Substitutions in a minibinder designed against molybdopterin synthase

The starting design was a 66-residue minibinder that lay with two strands and a loop against the catalytic subunit of bacterial molybdopterin synthase. All structures and outcomes described here were predicted computationally, and none was checked by experiment.

Target sequence: MILVDITDSVLDPLIALGHCCADSHGAADLFIGRVRNLNEGRPVTAVSYDLHPVLCRNIFEKISQEALEQWGEHIHVFLAHRQGRLDVGEASVIAAVSSPHRAHSFEACRYLVEQMKVRAPIWKQEHYVDGDSEWIKGHVLRNPA

Starting binder sequence: MTLESLAAEGLIRIVEDDGGLYAVARARDFTRPIRDFLESLGFTPSEDPSLSLRAFRVERLPASMQ

Computed backbone of the complex, before any changes:
């Protein structure tokens, strides 16, 4: 069961957990990406996210279908990204998975996040106390080949 | 100018959707030189109104991207 969203509204983790729930599912895993108050040693007040909402939604759906193919059609998957200007502490992305047992929840949830970073057309701009960054790739791969 | 360098600079993203490839940019980053380069590789402006300003499409992955 898949729920994906691209929104300019506040992301609610309880919606994700309510979707990632079934009587046969003993595990749920939740990832929340939040705006931090520091980037590269510089104080941050906010981050703006720009994205292509139609292509992002389609890509999120595709990634979610791939997770069902790999970890079972019975898992529940939630993947959402917020667009616009976000203050420090606000969630930019929520990913969640529920499954019968914890290993599949961990693996599938990681897959959602890592594939979003690789595949989705998302950019960000840091708003520092003393000036703004350029627009950059919104999510950066931590371990490139 | 290469697709790889444009992507590394964050000026475009190459994404896959519905069996096709799109070069996607923020509207202000879709400059004349970038558009001319993408067209030289066989990308065309998207005919989808929801995509028309920010996405160029090609039906086949160029060999240089495989």
């Amino acid at each position: 069961m898949i729920l994906v969203d691209i929104t300019d509204s506040v992301l609610d983790p309880l919606i994700a957990l309510g979707h990632c729930c079934a009587d046969s599912h003993g595990a749920a895993d939740l990832f929340i990406g939040r705006v931090r108050n520091l980037n590269e040693g510089r104080p941050v007040t906010a981050v703006s996210y720009d994205l292509h909402p139609v292509l992002c939604r389609n890509i999120f759906e595709k990634i979610s279908q791939e997770a069902l193919e790999q970890w079972g059609e019975h898992i529940h998957v939630f993947l959402a990204h917020r667009q616009g200007r976000l203050d420090v502490g606000e969630a930019s992305v929520i990913a969640a998975v529920s499954s019968p047992h914890r290993a599949h929840s961990f693996e599938a949830c990681r897959y959602l996040v890592e594939q979003m970073k690789v595949r989705a057309p998302i950019w960000k701009q840091e708003h520092y106390v003393d000036g703004d960054s350029e627009w950059i790739k919104g999510h950066v791969l931590r371990n490139p080949a | 100018m290469t697709l790889e360098s444009l992507a590394a600079e964050g000026l475009i993203r190459i994404v896959e959707d519905d069996g096709g490839l799109y070069a996607v940019a923020r509207a202000r980053d879709f400059t004349r030189p970038i558009r001319d380069f993408l067209e030289s590789l066989g990308f065309t402006p998207s005919e989808d109104p929801s995509l028309s300003l920010r996405a160029f499409r090609v039906e086949r992955l160029p060999a240089s991207m495989q």

The binder's first strand carried Arg13, Val15 and Asp17 across the target, from Trp123 and Pro121 to the helical residues Leu55, Asn58 and Ile59. On its second strand, Val24 touched target His52, Pro121 and Trp123, while Arg26 formed a salt bridge with target Asp50. Binder Arg54, in the loop, also paired with Asp50. Each mutant was compared with the parent sequence, meaning the best design found up to that point.

The double mutant Arg13Ile/Ser50Glu was a better predicted binder and became the parent sequence. Arg13 had donated hydrogen bonds to the target backbone at Val118, Ala120 and Ile122, but its positive charge lay close to that of target Lys137. Isoleucine gave up those bonds and removed the like charge, while still packing against Pro121, Trp123 and Lys137. Glu50 touched target Val54, as serine had, and binder Arg26 lost its salt bridge. Relief of repulsion may have helped, although the two substitutions were not tested separately.

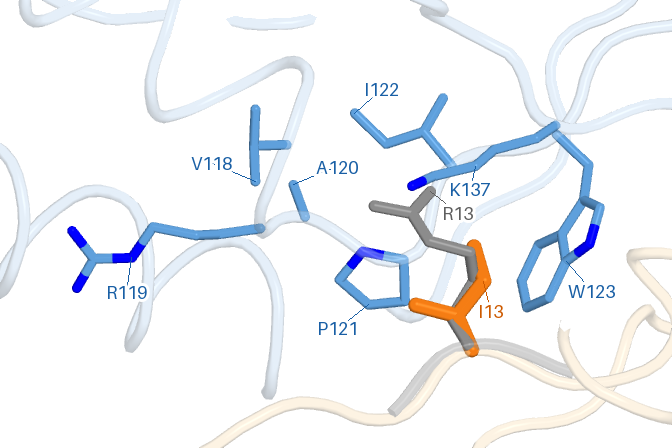
Arg13Ile near target Pro121, Trp123 and Lys137, with the old side chain gray, the new one orange and target residues blue. The close-ups each come from a single predicted structure, whose polar contacts are dashed; the text counts only contacts that most of the models share.

Phe43Leu scored far below the parent sequence. Neither side chain at this loop position made steady contact with the target, yet binder Asp17 lost its packing on target Leu55, and a backbone hydrogen bond from binder Leu53 to target His52 disappeared. The aromatic ring may have supported the binder's own fold.

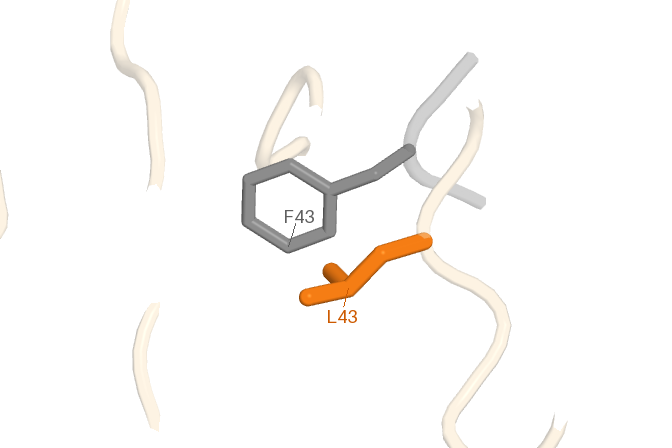
Phe43Leu, with no target residue close enough to be drawn.

Arg28Leu was predicted to be harmless but no advance, and was not kept. Neither residue engaged the target steadily from this loop. A hydrogen bond between binder Arg26 and the backbone of target Trp135 was lost at little apparent cost.

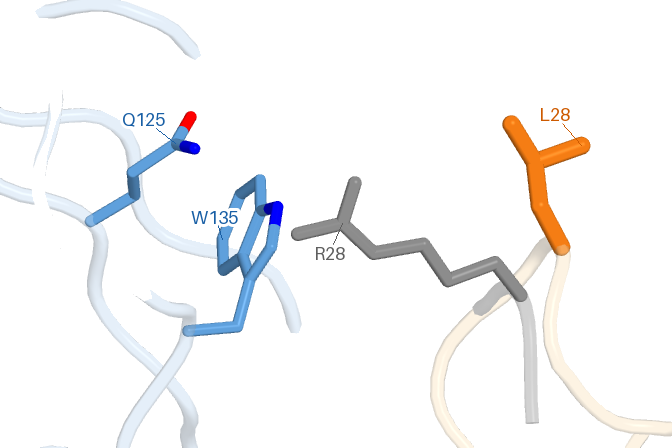
Arg28Leu with target Gln125 and Trp135.

With Ile13Thr/Ala27Val, predicted binding was much weaker, and the binder could not be placed reliably. Ile13 had covered target Pro121 and Trp123, a largely nonpolar surface less suited to the smaller, polar threonine. The backbone of Ala27 had hydrogen-bonded to target Asp50, and a branched valine might have disturbed that loop. Either change could have been responsible.

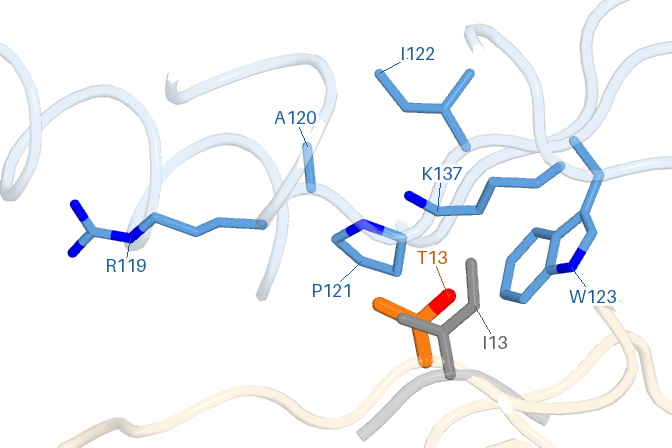
Ile13Thr with target Pro121, Trp123 and Lys137.

Arg26Tyr/Arg54Glu was a far poorer predicted binder. Tyrosine preserved the packing on target Trp123 and Trp135 and hydrogen-bonded to Asp50. Glu54, however, lost both the arginine's salt bridge to Asp50 and its hydrogen bond to the backbone of target Leu51. Binder Gly10 and Asp17 lost hydrogen bonds too. Removing two positive charges and adding a negative one near an aspartate was plausibly unfavorable, though the share of each substitution is unknown.

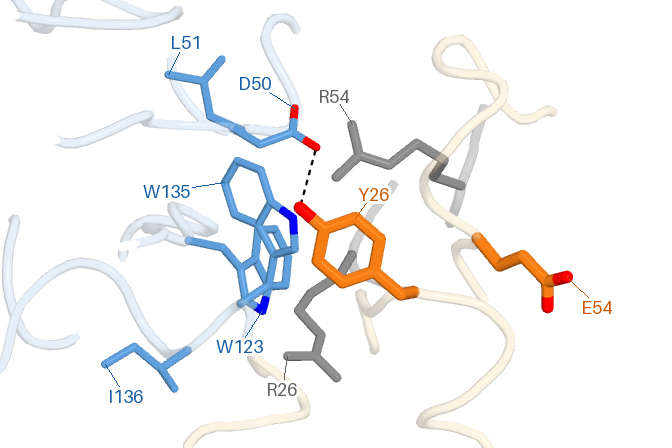
Arg26Tyr/Arg54Glu with target Asp50, Leu51, Trp123 and Trp135.

The modelled interface deteriorated sharply with Val24Phe/Arg54Val, leaving no dependable binding position. Val24 had fitted among target His52, Pro121 and Trp123, where a phenyl ring may have been too large. Valine at position 54 could supply neither of the arginine's polar interactions, so crowding was only one possible cause.

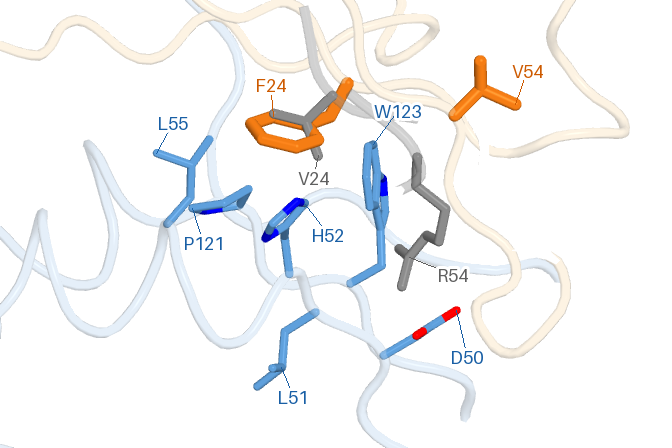
Val24Phe/Arg54Val with target Asp50, His52, Pro121 and Trp123.

Asp17Asn scored above the parent sequence and was carried forward. Like aspartate, asparagine packed on target Leu55 and hydrogen-bonded to Asn58, although it packed less against the latter. The contacts showed no obvious gain. A neutral amide can both donate and accept hydrogen bonds, and may have been easier than a charged carboxylate to shelter beside a leucine.

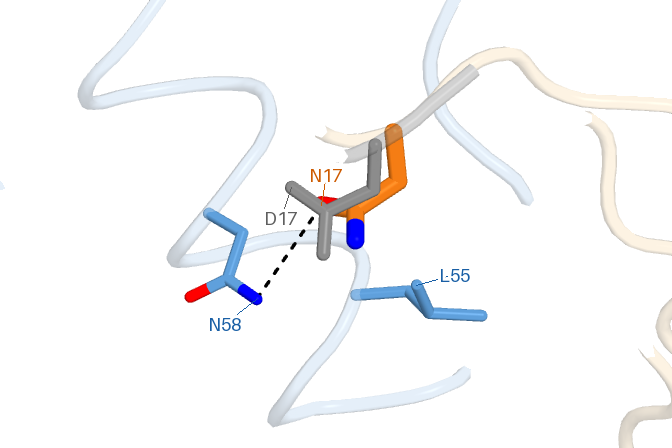
Asp17Asn with target Leu55 and Asn58.

Ile12Val was predicted to be very harmful. Ile12, on the first strand, had only grazed target Trp123, and valine made no steady contact. Binder Arg54 gained packing on target His52, while binder Leu53 lost its backbone hydrogen bond to that residue. Such distant effects suggested that the missing carbon mattered to packing within the binder.

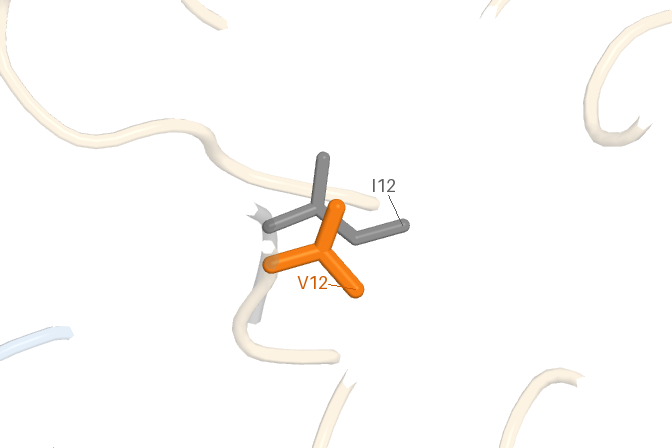
Ile12Val, with no target residue near enough to be shown.

Val15Tyr gave much weaker predicted binding and no trustworthy model of the complex. Valine had rested against target Ile59 and Pro121. This nonpolar site probably suited a compact side chain and lacked room for a ring bearing a hydroxyl group.

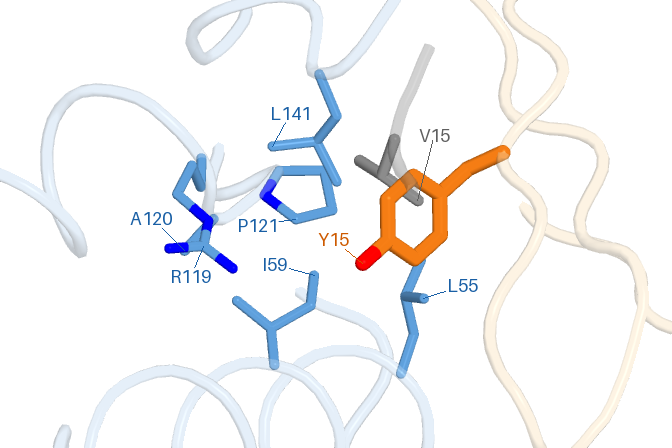
Val15Tyr with target Leu55, Ile59 and Pro121.

Ile12Ser also scored far below the parent sequence, and its placement on the target was uncertain. Losing a glancing contact with target Trp123 seemed too little to explain this. Together with the valine mutant, it suggested that the full hydrophobic bulk of isoleucine held the strand in position.

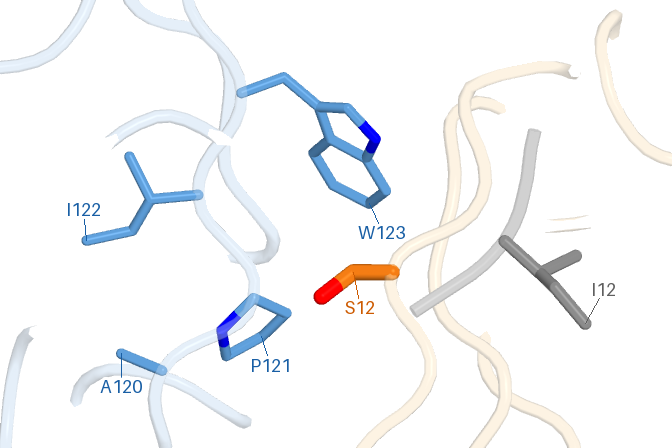
Ile12Ser laid onto the earlier design's pose, with target Pro121, Ile122 and Trp123.

For Arg26His/Glu50Trp, the modelled interface deteriorated greatly and no clear arrangement emerged. In the parent sequence, Arg26 lay along target Asp50, Trp123 and Trp135, and Glu50 touched target Val54. Histidine is shorter than arginine and usually neutral, while tryptophan added considerable bulk to the loop. Their effects could not be separated.

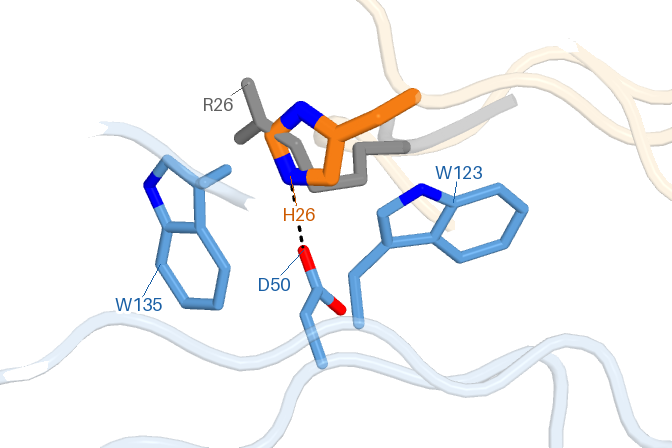
Arg26His with target Asp50, Trp123 and Trp135.

Arg26Leu alone was a much poorer predicted binder, again without a settled position on the target. Hydrophobicity evidently did not suffice beside the two target tryptophans. Arginine can lay its long chain and flat, positive tip against aromatic rings while reaching toward Asp50, a combination that leucine, histidine and tyrosine all lack.

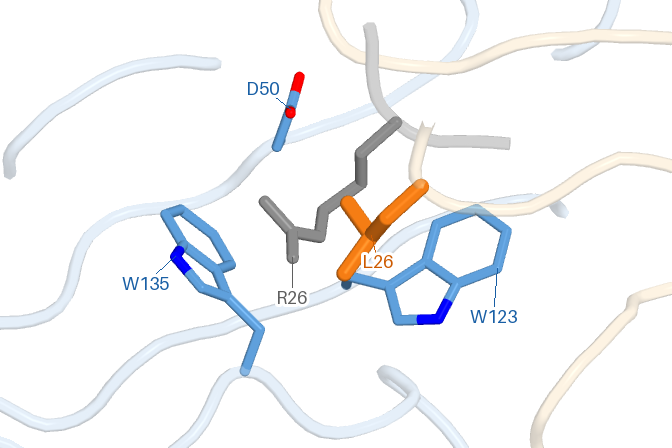
Arg26Leu with target Asp50, Trp123 and Trp135.

Ala55Glu made predicted binding much stronger, and this mutant became the parent sequence. Alanine had only brushed target His52 and Leu55, and glutamate made no steady contact at all. The changes lay elsewhere. Binder Arg26 regained its salt bridge to target Asp50, while Arg54 lost its own. Binder Leu51 packed on target His52 and took over from binder Leu53 in making a backbone hydrogen bond to it, and Glu50 drew away from target Val54. The glutamate probably acted indirectly, by favoring a different seating of the loop.

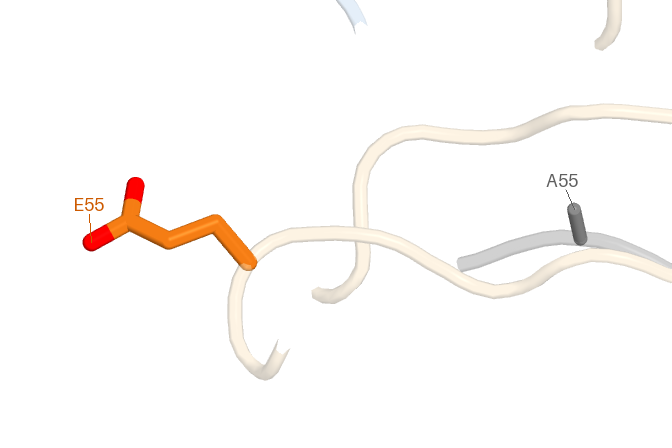
Ala55Glu, with the old binder laid onto the new pose and no target residue close enough to be drawn.

Glu50Asp/Leu53Phe was predicted to be strongly harmful. The shorter aspartate lost the glutamate's faint contact with target His52 and Val54. Leu53 had packed on target His52 and Pro53, and phenylalanine extended this to Asp50, Leu51 and Trp123. Wider contact thus did not ensure a better design, although the contacts did not reveal which substitution was at fault.

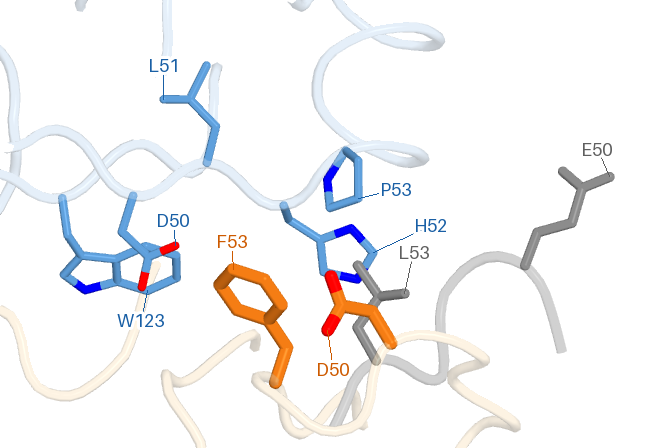
Glu50Asp/Leu53Phe, with the old binder laid onto the new pose, beside target Asp50, His52, Pro53 and Trp123.

Phe56Leu scored well below the parent sequence, by a large margin. From the binder's third strand, Phe56 had spanned target Asp50, Leu51, His52 and Trp123. Leucine reached only the last two, and binder Val24 and Val58 both lost their packing on target Leu55. The broad ring apparently filled this site in a way that a smaller aliphatic group could not.

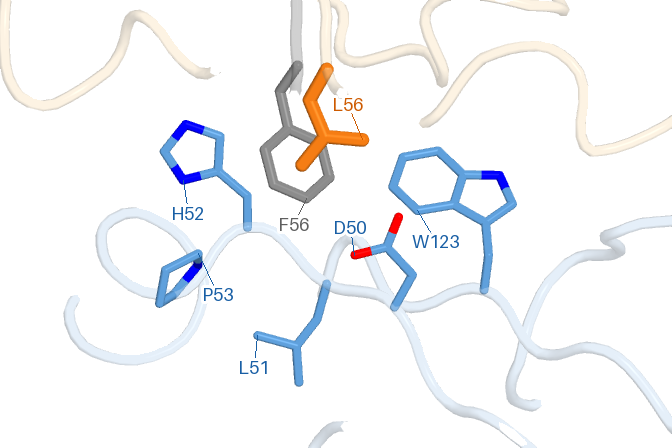
Phe56Leu with target Asp50, Leu51, His52 and Trp123.

With Phe56Glu, predicted binding was likewise far weaker. Glutamate retained none of the ring's steady contacts, binder Leu51 stopped packing on target His52, and binder Val58 left target Leu55. As with leucine, the loss of aromatic surface was a likely cause, perhaps compounded by a negative charge near target Asp50.

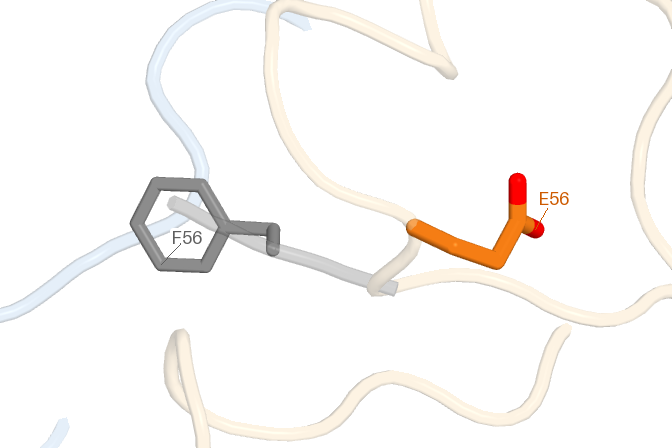
Phe56Glu, with the old binder laid onto the new pose and no target residue near enough to be shown.

The best design overall combined Arg13Ile, Asp17Asn, Ser50Glu and Ala55Glu. It was a far better predicted binder than the starting design, and its interface was modelled with confidence.

Final binder sequence: MTLESLAAEGLIIIVENDGGLYAVARARDFTRPIRDFLESLGFTPSEDPELSLREFRVERLPASMQ

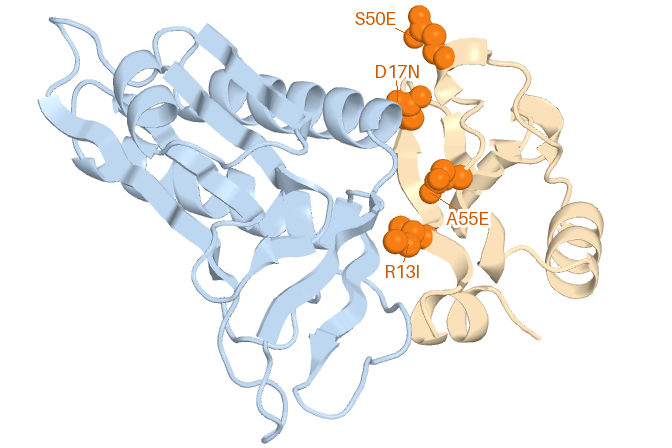
The final complex, with the target pale blue, the binder pale orange and side chains that differ from the start as orange spheres.

The predictions favored a binder that covered target His52, Leu55, Ile59, Pro121 and Trp123 with closely fitted nonpolar side chains. In the binder, this meant isoleucine at 13, compact valines at 15 and 24, and an aromatic ring at 56, flanked by Leu51, Leu53 and Val58. The favored polar partners were arginine at 26, beside the target's Asp50 and two tryptophans, and a neutral amide at 17, facing target Asn58. Backbone hydrogen bonds from binder Gly10 to target Trp123 and from binder Leu51 to target His52 completed the interface. Glutamate at 55 was preferred to alanine despite making no steady contact.

The predictions argued against a bulky ring at binder position 15, replacing Arg26 or Phe56, and shrinking Ile12 or Phe43, which probably supported the fold. More tentatively, since the evidence came from double mutants, they disfavored a positive charge beside target Lys137, larger residues at binder positions 24 and 53, and removal of binder Arg54.